Researcher: A glutamate ends a run of leucines and aromatics on one strand of our target, a transposase.

Target sequence: MLPDLTSAKIFIVCGRTDLRKGIDGLAALIQSEYDLDVFDHSLFLFCGTRSDRFKALYWDGDGFLLLYERFENGHLQWPHNQTEVKRLRYQQLERLLSGLAIEERRTLRPAKPGIIH

Starting minibinder: DKRLREARAIFLFFALVLARNGRIPSFRFEYYSPDGNRALRMILREIRAALKERRKGASPKARRALDHLIEQIEEDLRRLQ

Predicted complex (target, then binder):
Amino acid sequence: MLPDLTSAKIFIVCGRTDLRKGIDGLAALIQSEYDLDVFDHSLFLFCGTRSDRFKALYWDGDGFLLLYERFENGHLQWPHNQTEVKRLRYQQLERLLSGLAIEERRTLRPAKPGIIH
Amino acid sequence: DKRLREARAIFLFFALVLARNGRIPSFRFEYYSPDGNRALRMILREIRAALKERRKGASPKARRALDHLIEQIEEDLRRLQ
Repeated sequence: MLPDLTSAKIFIVCGRTDLRKGIDGLAALIQSEYDLDVFDHSLFLFCGTRSDRFKALYWDGDGFLLLYERFENGHLQWPHNQTEVKRLRYQQLERLLSGLAIEERRTLRPAKPGIIH
Repeated sequence: DKRLREARAIFLFFALVLARNGRIPSFRFEYYSPDGNRALRMILREIRAALKERRKGASPKARRALDHLIEQIEEDLRRLQ
């Protein structure tokens, strides 16, 4: 059973980020480049210049938590679209961490099987 | 205390999803807070306890990954005294 993350806002920074940045550098990037509030119970996700690693930055109301993970094997399917920061639902975060894309690529779903193209 | 609860939930979410998918989480993390290492020790102890409980129902693959993470946390706690 996974913990409940519904009270946290989850943001993904699309594209690649220089992960040599620490807490101060990443917080500054969020505020200066995306004009977002880093202190608003938000989790921000960044992919490295290599897609085998990510950082996650979270303000807990008193301090910053910075998580860093580098996979020995495998890569993340990180979004590269024109939107530079996207809000995620926790299910999308679960997909990302499972090695999948955050969005389902299908444009249609079977709701009426005889009509689906 | 409420703040630590959410930070713990985030950590556990990442750990459990990665372990379930056959990845071995080896988180590095930094915590900047007025309470410094005291707060870090508290959250690590709570995470360790939660991981030990969650591993009981885990698949063999996920259990191995969680045990690796637990060992890393125990090492971190030893360094923090």

Modeller: That is target E69. The binder's strand pairs with this strand, while its first helix covers a hydrophobic patch including target L93 and L97. All structures and outcomes here are computed, not measured.

Researcher: Say whether A9→P + Y31→V raises predicted binding.

Modeller: It doesn't; it lowers it. Binder Y31 hydrogen-bonds to target D60 and lies against G63, F64 and L65, whereas valine only grazes the surface. Proline may also strain the first helix. The starting design remains the template.

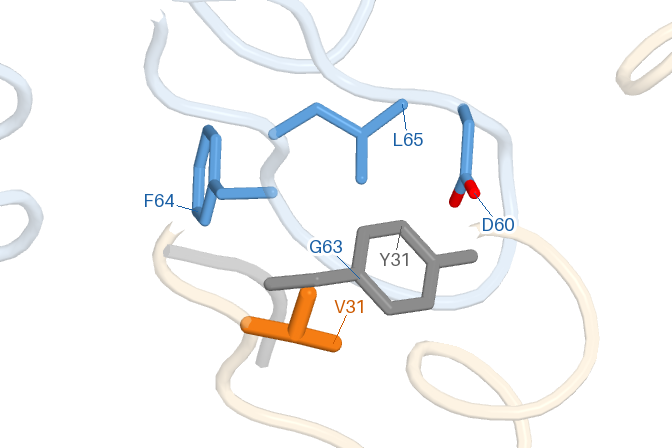
Y31→V beside target D60, G63, F64 and L65, with the old side chain gray, the new orange and the target blue. In every panel, a dashed line is a polar contact in that particular model; some don't hold up in repeat predictions, and the text doesn't count them.

Researcher: Label F13→L + R23→K as gain, loss or neutral.

Modeller: A large predicted loss. Binder F13 nestles among target L2, P3, L5, Y90, L93, E94 and L97, and binder R23 rests on target F71. The variant has no reliable placement, so its contacts can't be read.

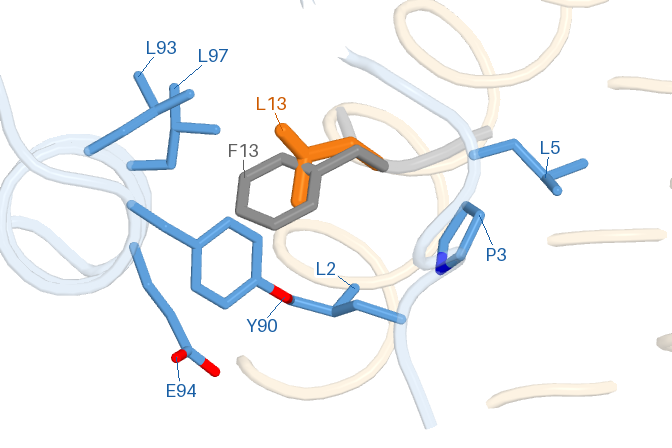
F13→L with target L2, P3, L5, Y90, L93, E94 and L97.

Researcher: What's the verdict on R3→L + F13→L?

Modeller: Unfavourable, with much weaker predicted binding. Binder R3 normally lies against target D60 and D62, but again the pose is uncertain. The shared substitution suggests leucine can't replace the ring at 13, though neither design isolates it.

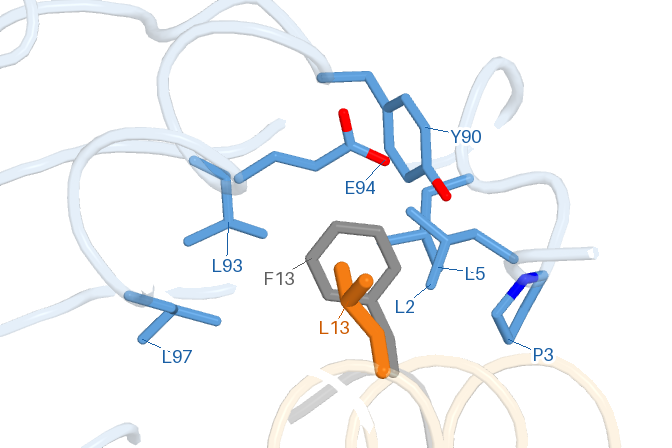
F13→L amid target L2, P3, L5, Y90, L93, E94 and L97.

Researcher: Does P25→A + Y32→R raise binding?

Modeller: It does, in the prediction. Binder R32 keeps the backbone bond to target F64, adding a salt bridge to D24 and contact with I23. Binder A25 reaches target F71, and backbone pairing extends to R70 and E72, perhaps because removing proline frees the strand. This becomes the template.

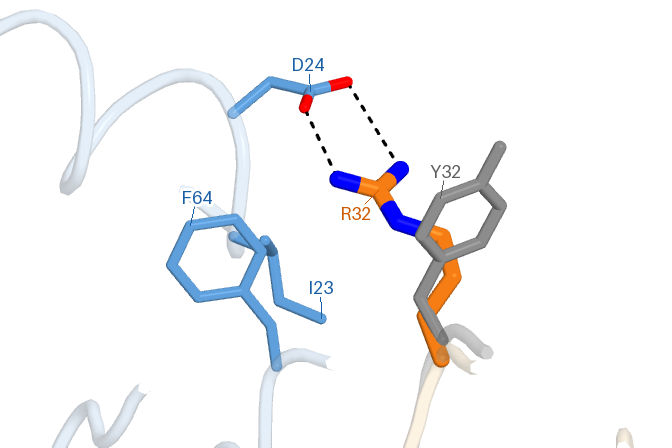
Y32→R with target I23, D24 and F64.

Researcher: Gain, loss or neutral for R20→V + F29→A?

Modeller: A large computed loss. Valine gives up binder R20's salt bridge to target E94, and alanine removes a ring covering the target's leucine-rich strand around L67. Either could be responsible.

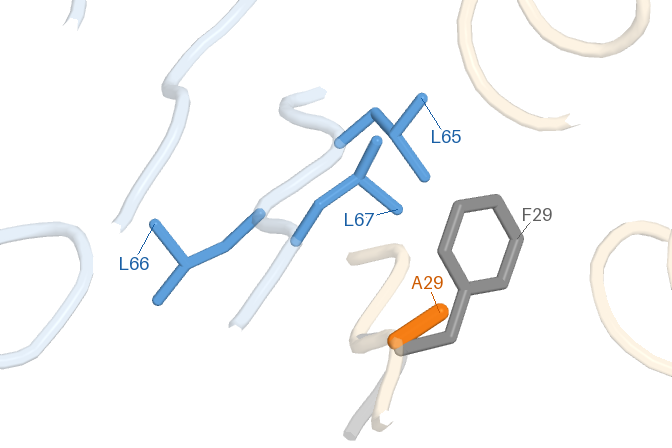
F29→A with target L65, L66 and L67.

Researcher: Your verdict on F13→A + S26→T + R28→E?

Modeller: Unfavourable: predicted binding weakens. Binder A13 retains only target P3 and L5, while the strand substitutions preserve backbone bonds to target R70 and Y68. The vacated pocket is the likeliest cause.

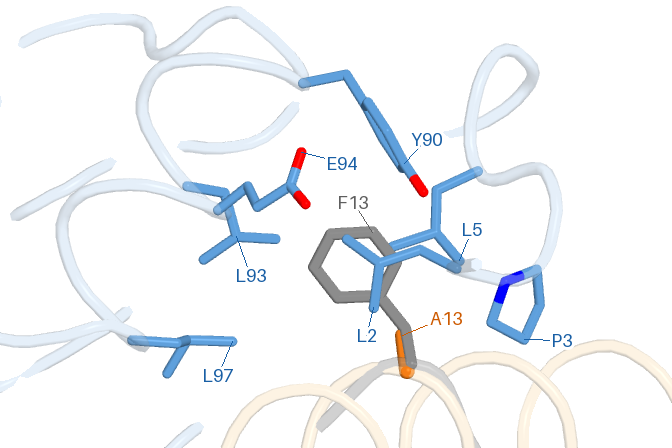
F13→A with target L2, P3, L5, Y90, L93, E94 and L97.

Researcher: Say whether E6→R + L18→A + I24→L raises binding.

Modeller: It does, as modelled. Binder residue 6 trades hydrogen bonds with target S7 and Y58 for one with H41. Binder A18 relinquishes target F71 and L97, L24 keeps the pairing with target E72, and binder I10 and F11 gain target L65. The helix may seat better, but no single substitution can be credited. All three enter the template.

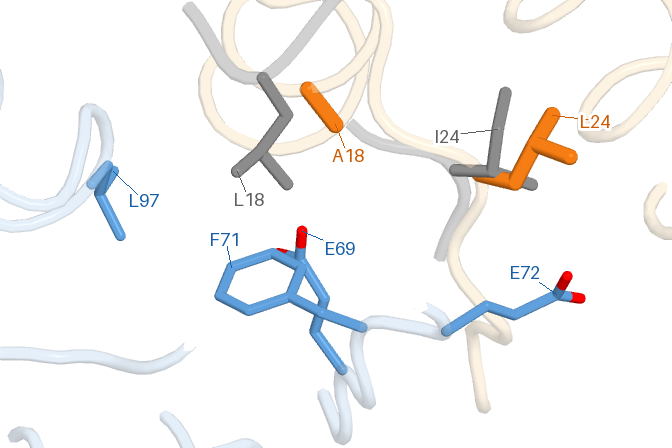
I24→L and L18→A with target E69, F71, E72 and L97.

Researcher: How would you label F14→Y + R28→E + Y31→W?

Modeller: A large predicted loss. Binder F14 sits in a hydrophobic pocket, where tyrosine loses target L43 and L45, possibly because its hydroxyl is hard to bury. Binder W31 keeps its hydrogen bond to target D60 but covers less surface. A new salt bridge from binder E28 to target R70 doesn't compensate.

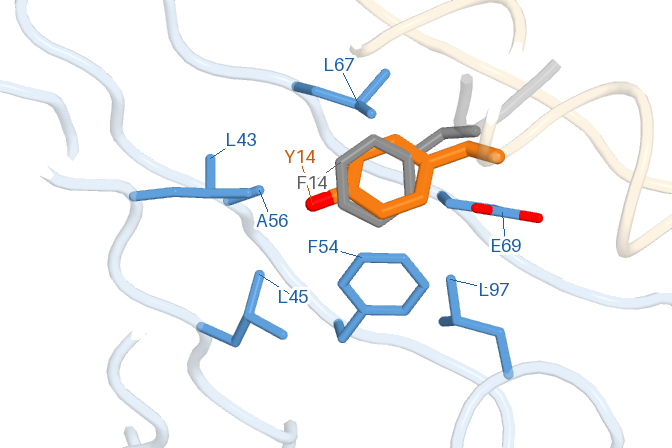
F14→Y with target L43, L45, F54, A56, L67, E69 and L97.

Researcher: What's the verdict on A7→E + F11→K + E30→M?

Modeller: Strongly unfavourable in the model. The pose shifts, and binder residue 11 leaves target L65 and L67, surfaces that probably suit a ring better than a charge. Binder E7 finds no stable partner, while M30 still pairs with target L66.

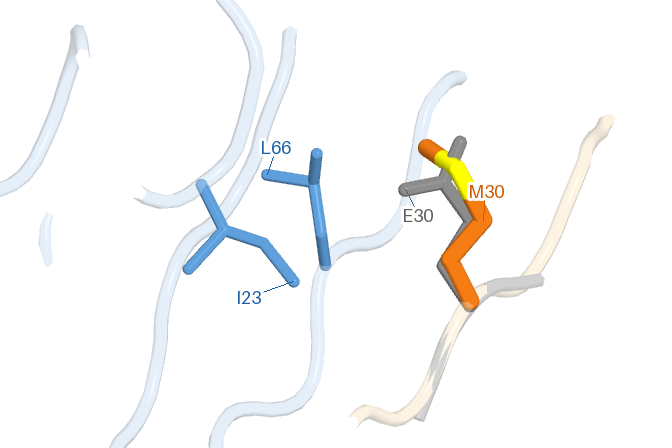
E30→M with target I23 and L66.

Researcher: Does V17→I + M42→E raise binding?

Modeller: It doesn't; predicted binding falls. Binder I17 keeps target L2 and L97 and adds E94, while binder residue 42 stays off the interface. Binder N21 loses a hydrogen bond to target L97's backbone, but the contacts offer no clear explanation.

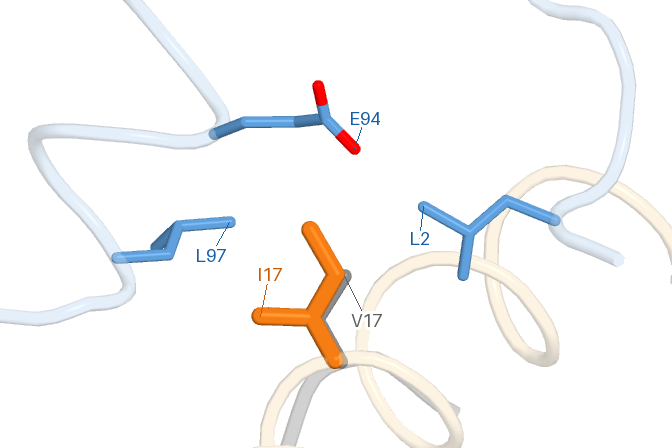
V17→I with target L2, E94 and L97.

Researcher: Label S26→T + S33→G.

Modeller: Neutral, by prediction, so the template stays. Binder T26 keeps the backbone pairing with target R70 but drops serine's additional hydrogen bond. Binder residue 33 only brushes target D62 and G63 either way.

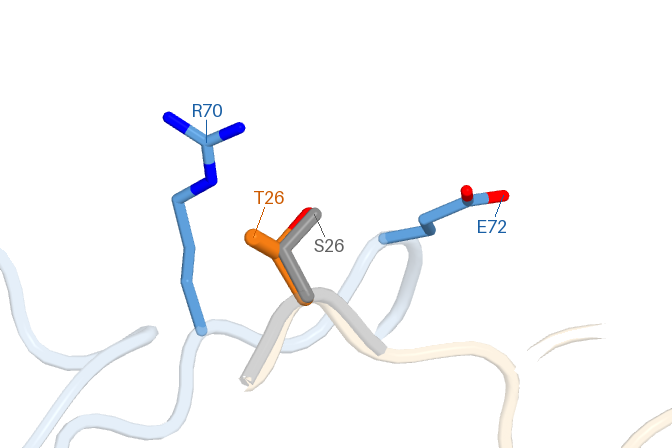
S26→T with target R70 and E72.

Researcher: And the verdict on F14→Q + A18→R?

Modeller: Unfavourable, with far weaker expected binding. The binder shifts, and neither new residue holds onto the target. Polar glutamine is presumably a poor replacement for a ring buried among target L43, L45, F54 and L97, though the bulky arginine may contribute.

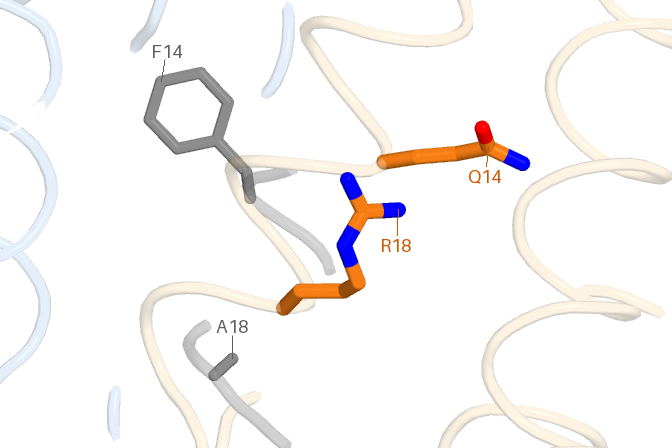
F14→Q and A18→R, with the old binder laid onto the new pose and no target residue near enough to draw.

Researcher: Say whether F13→A + N37→R raises binding.

Modeller: It doesn't; it sharply lowers predicted binding. Binder A13 merely skims its pocket, and neighbouring F14 loses target L43 and L45. Binder residue 37 has no lasting target contact before or after, which again points toward the missing ring.

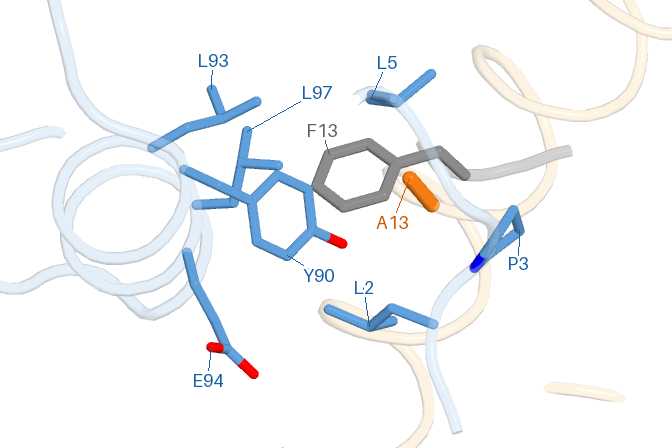
F13→A among target L2, P3, L5, Y90, L93, E94 and L97.

Researcher: Gain, loss or neutral for A25→S + S26→T?

Modeller: A predicted gain. Binder S25 leaves target F71 and hydrogen-bonds to E69, which also gains a salt bridge from binder R23. Binder T26 both bonds to and rests against target R70. Threonine brought no gain alongside S33→G, so serine or the combination probably matters. Both join the template.

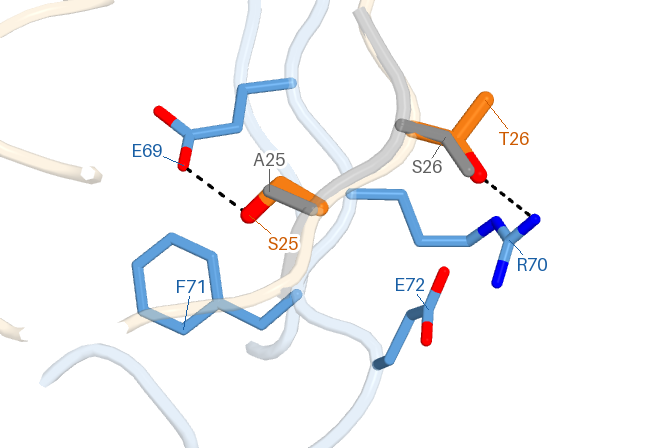
S26→T and A25→S with target E69, R70, F71 and E72.

Researcher: What's the verdict on F27→Y + R54→I?

Modeller: Unfavourable: computed binding drops. Binder Y27 hydrogen-bonds to target E69 but loses L67. On the second helix, isoleucine forfeits binder R54's hydrogen bond to target M1's backbone. The new bond apparently doesn't cover those costs.

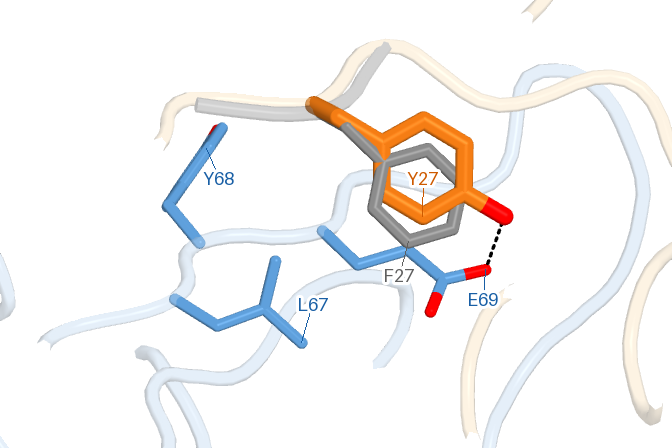
F27→Y with target L67, Y68 and E69.

Researcher: Does F27→A + R54→K raise binding?

Modeller: It doesn't; predicted binding falls steeply. Binder A27 scarcely reaches target L67 and E69, K54 only grazes target M1, and binder R23 loses its salt bridge. Keeping the positive charge at 54 isn't enough in this pairing.

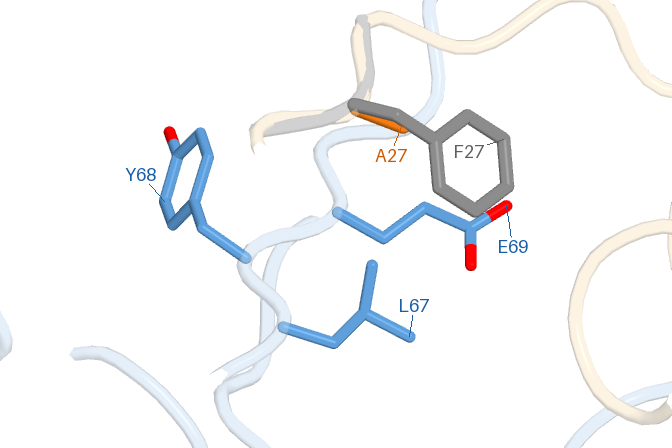
F27→A with target L67, Y68 and E69.

Researcher: Label L16→D + R28→E.

Modeller: A modelled loss. Binder L16 and its neighbours L12 and F13 all lose target P3, and binder V17 loses target L2. Binder E28 still pairs with target Y68, so the likelier cause is aspartate beside the target's nonpolar N-terminus.

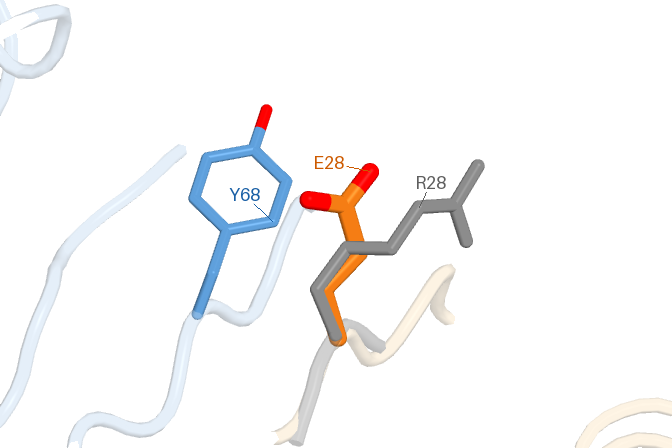
R28→E with target Y68.

Researcher: Your verdict on N21→Q + S25→L?

Modeller: Unfavourable, with much weaker predicted binding. Binder L25 swaps the hydrogen bond to target E69 for contact with F71, while binder Q21 settles against target S98. Several hydrophobic helix contacts disappear, so the added bulk may disturb its seating.

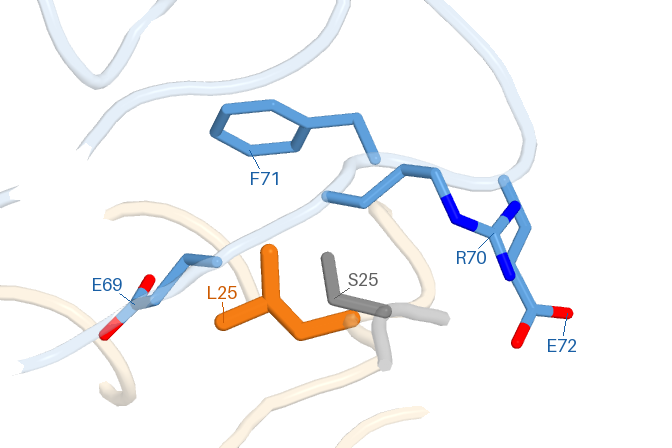
S25→L with target E69, R70, F71 and E72.

Researcher: Say whether I10→Y + F27→R raises binding.

Modeller: It doesn't; it lowers it in the prediction. Binder Y10 gains target A8 and L43 but loses L65. Binder R27 forms a salt bridge with target E69 as binder R23 loses its own, so that bridge is exchanged rather than added.

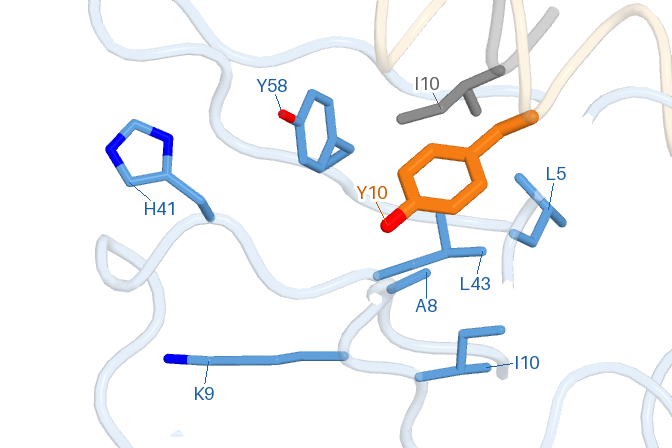
I10→Y with target L5, A8, K9, I10, H41, L43 and Y58.

Researcher: Which design is best overall?

Modeller: The template carrying E6→R + L18→A + I24→L + P25→S + S26→T + Y32→R. It has a confident modelled interface and far better predicted binding than the start.

Final sequence: DKRLRRARAIFLFFALVAARNGRLSTFRFEYRSPDGNRALRMILREIRAALKERRKGASPKARRALDHLIEQIEEDLRRLQ

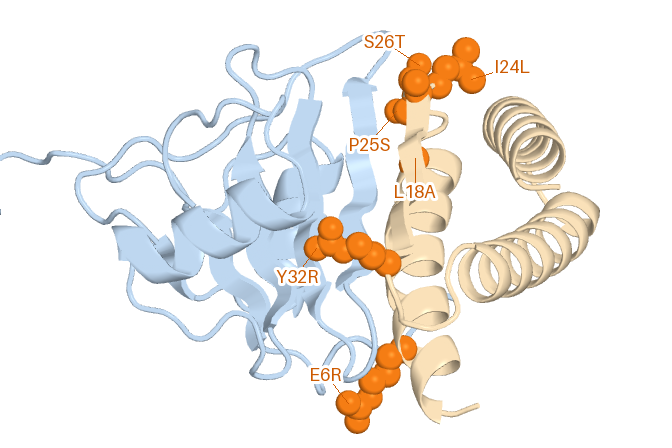
The final complex, with the target pale blue, the binder pale orange and side chains differing from the start as orange spheres.

Researcher: What does this target want from a binder?

Modeller: The predictions favour phenylalanines at binder 13 and 14 in the pockets around target L93 and L97, supported by nonpolar residues at 10, 11, 16 and 17. They favour a strand paired along target F64 to E72, with phenylalanines at binder 27 and 29 over target L67 and tyrosine at 31 reaching target D60.

Around that core, they favour binder S25 and R23 at target E69, and binder R32, R20 and R54 at target D24, E94 and M1 respectively. They disfavour shrinking the core rings, putting polar groups on the helix's hydrophobic face, or trading packing for a polar bond. Since substitutions always come in groups, each positional preference remains an inference.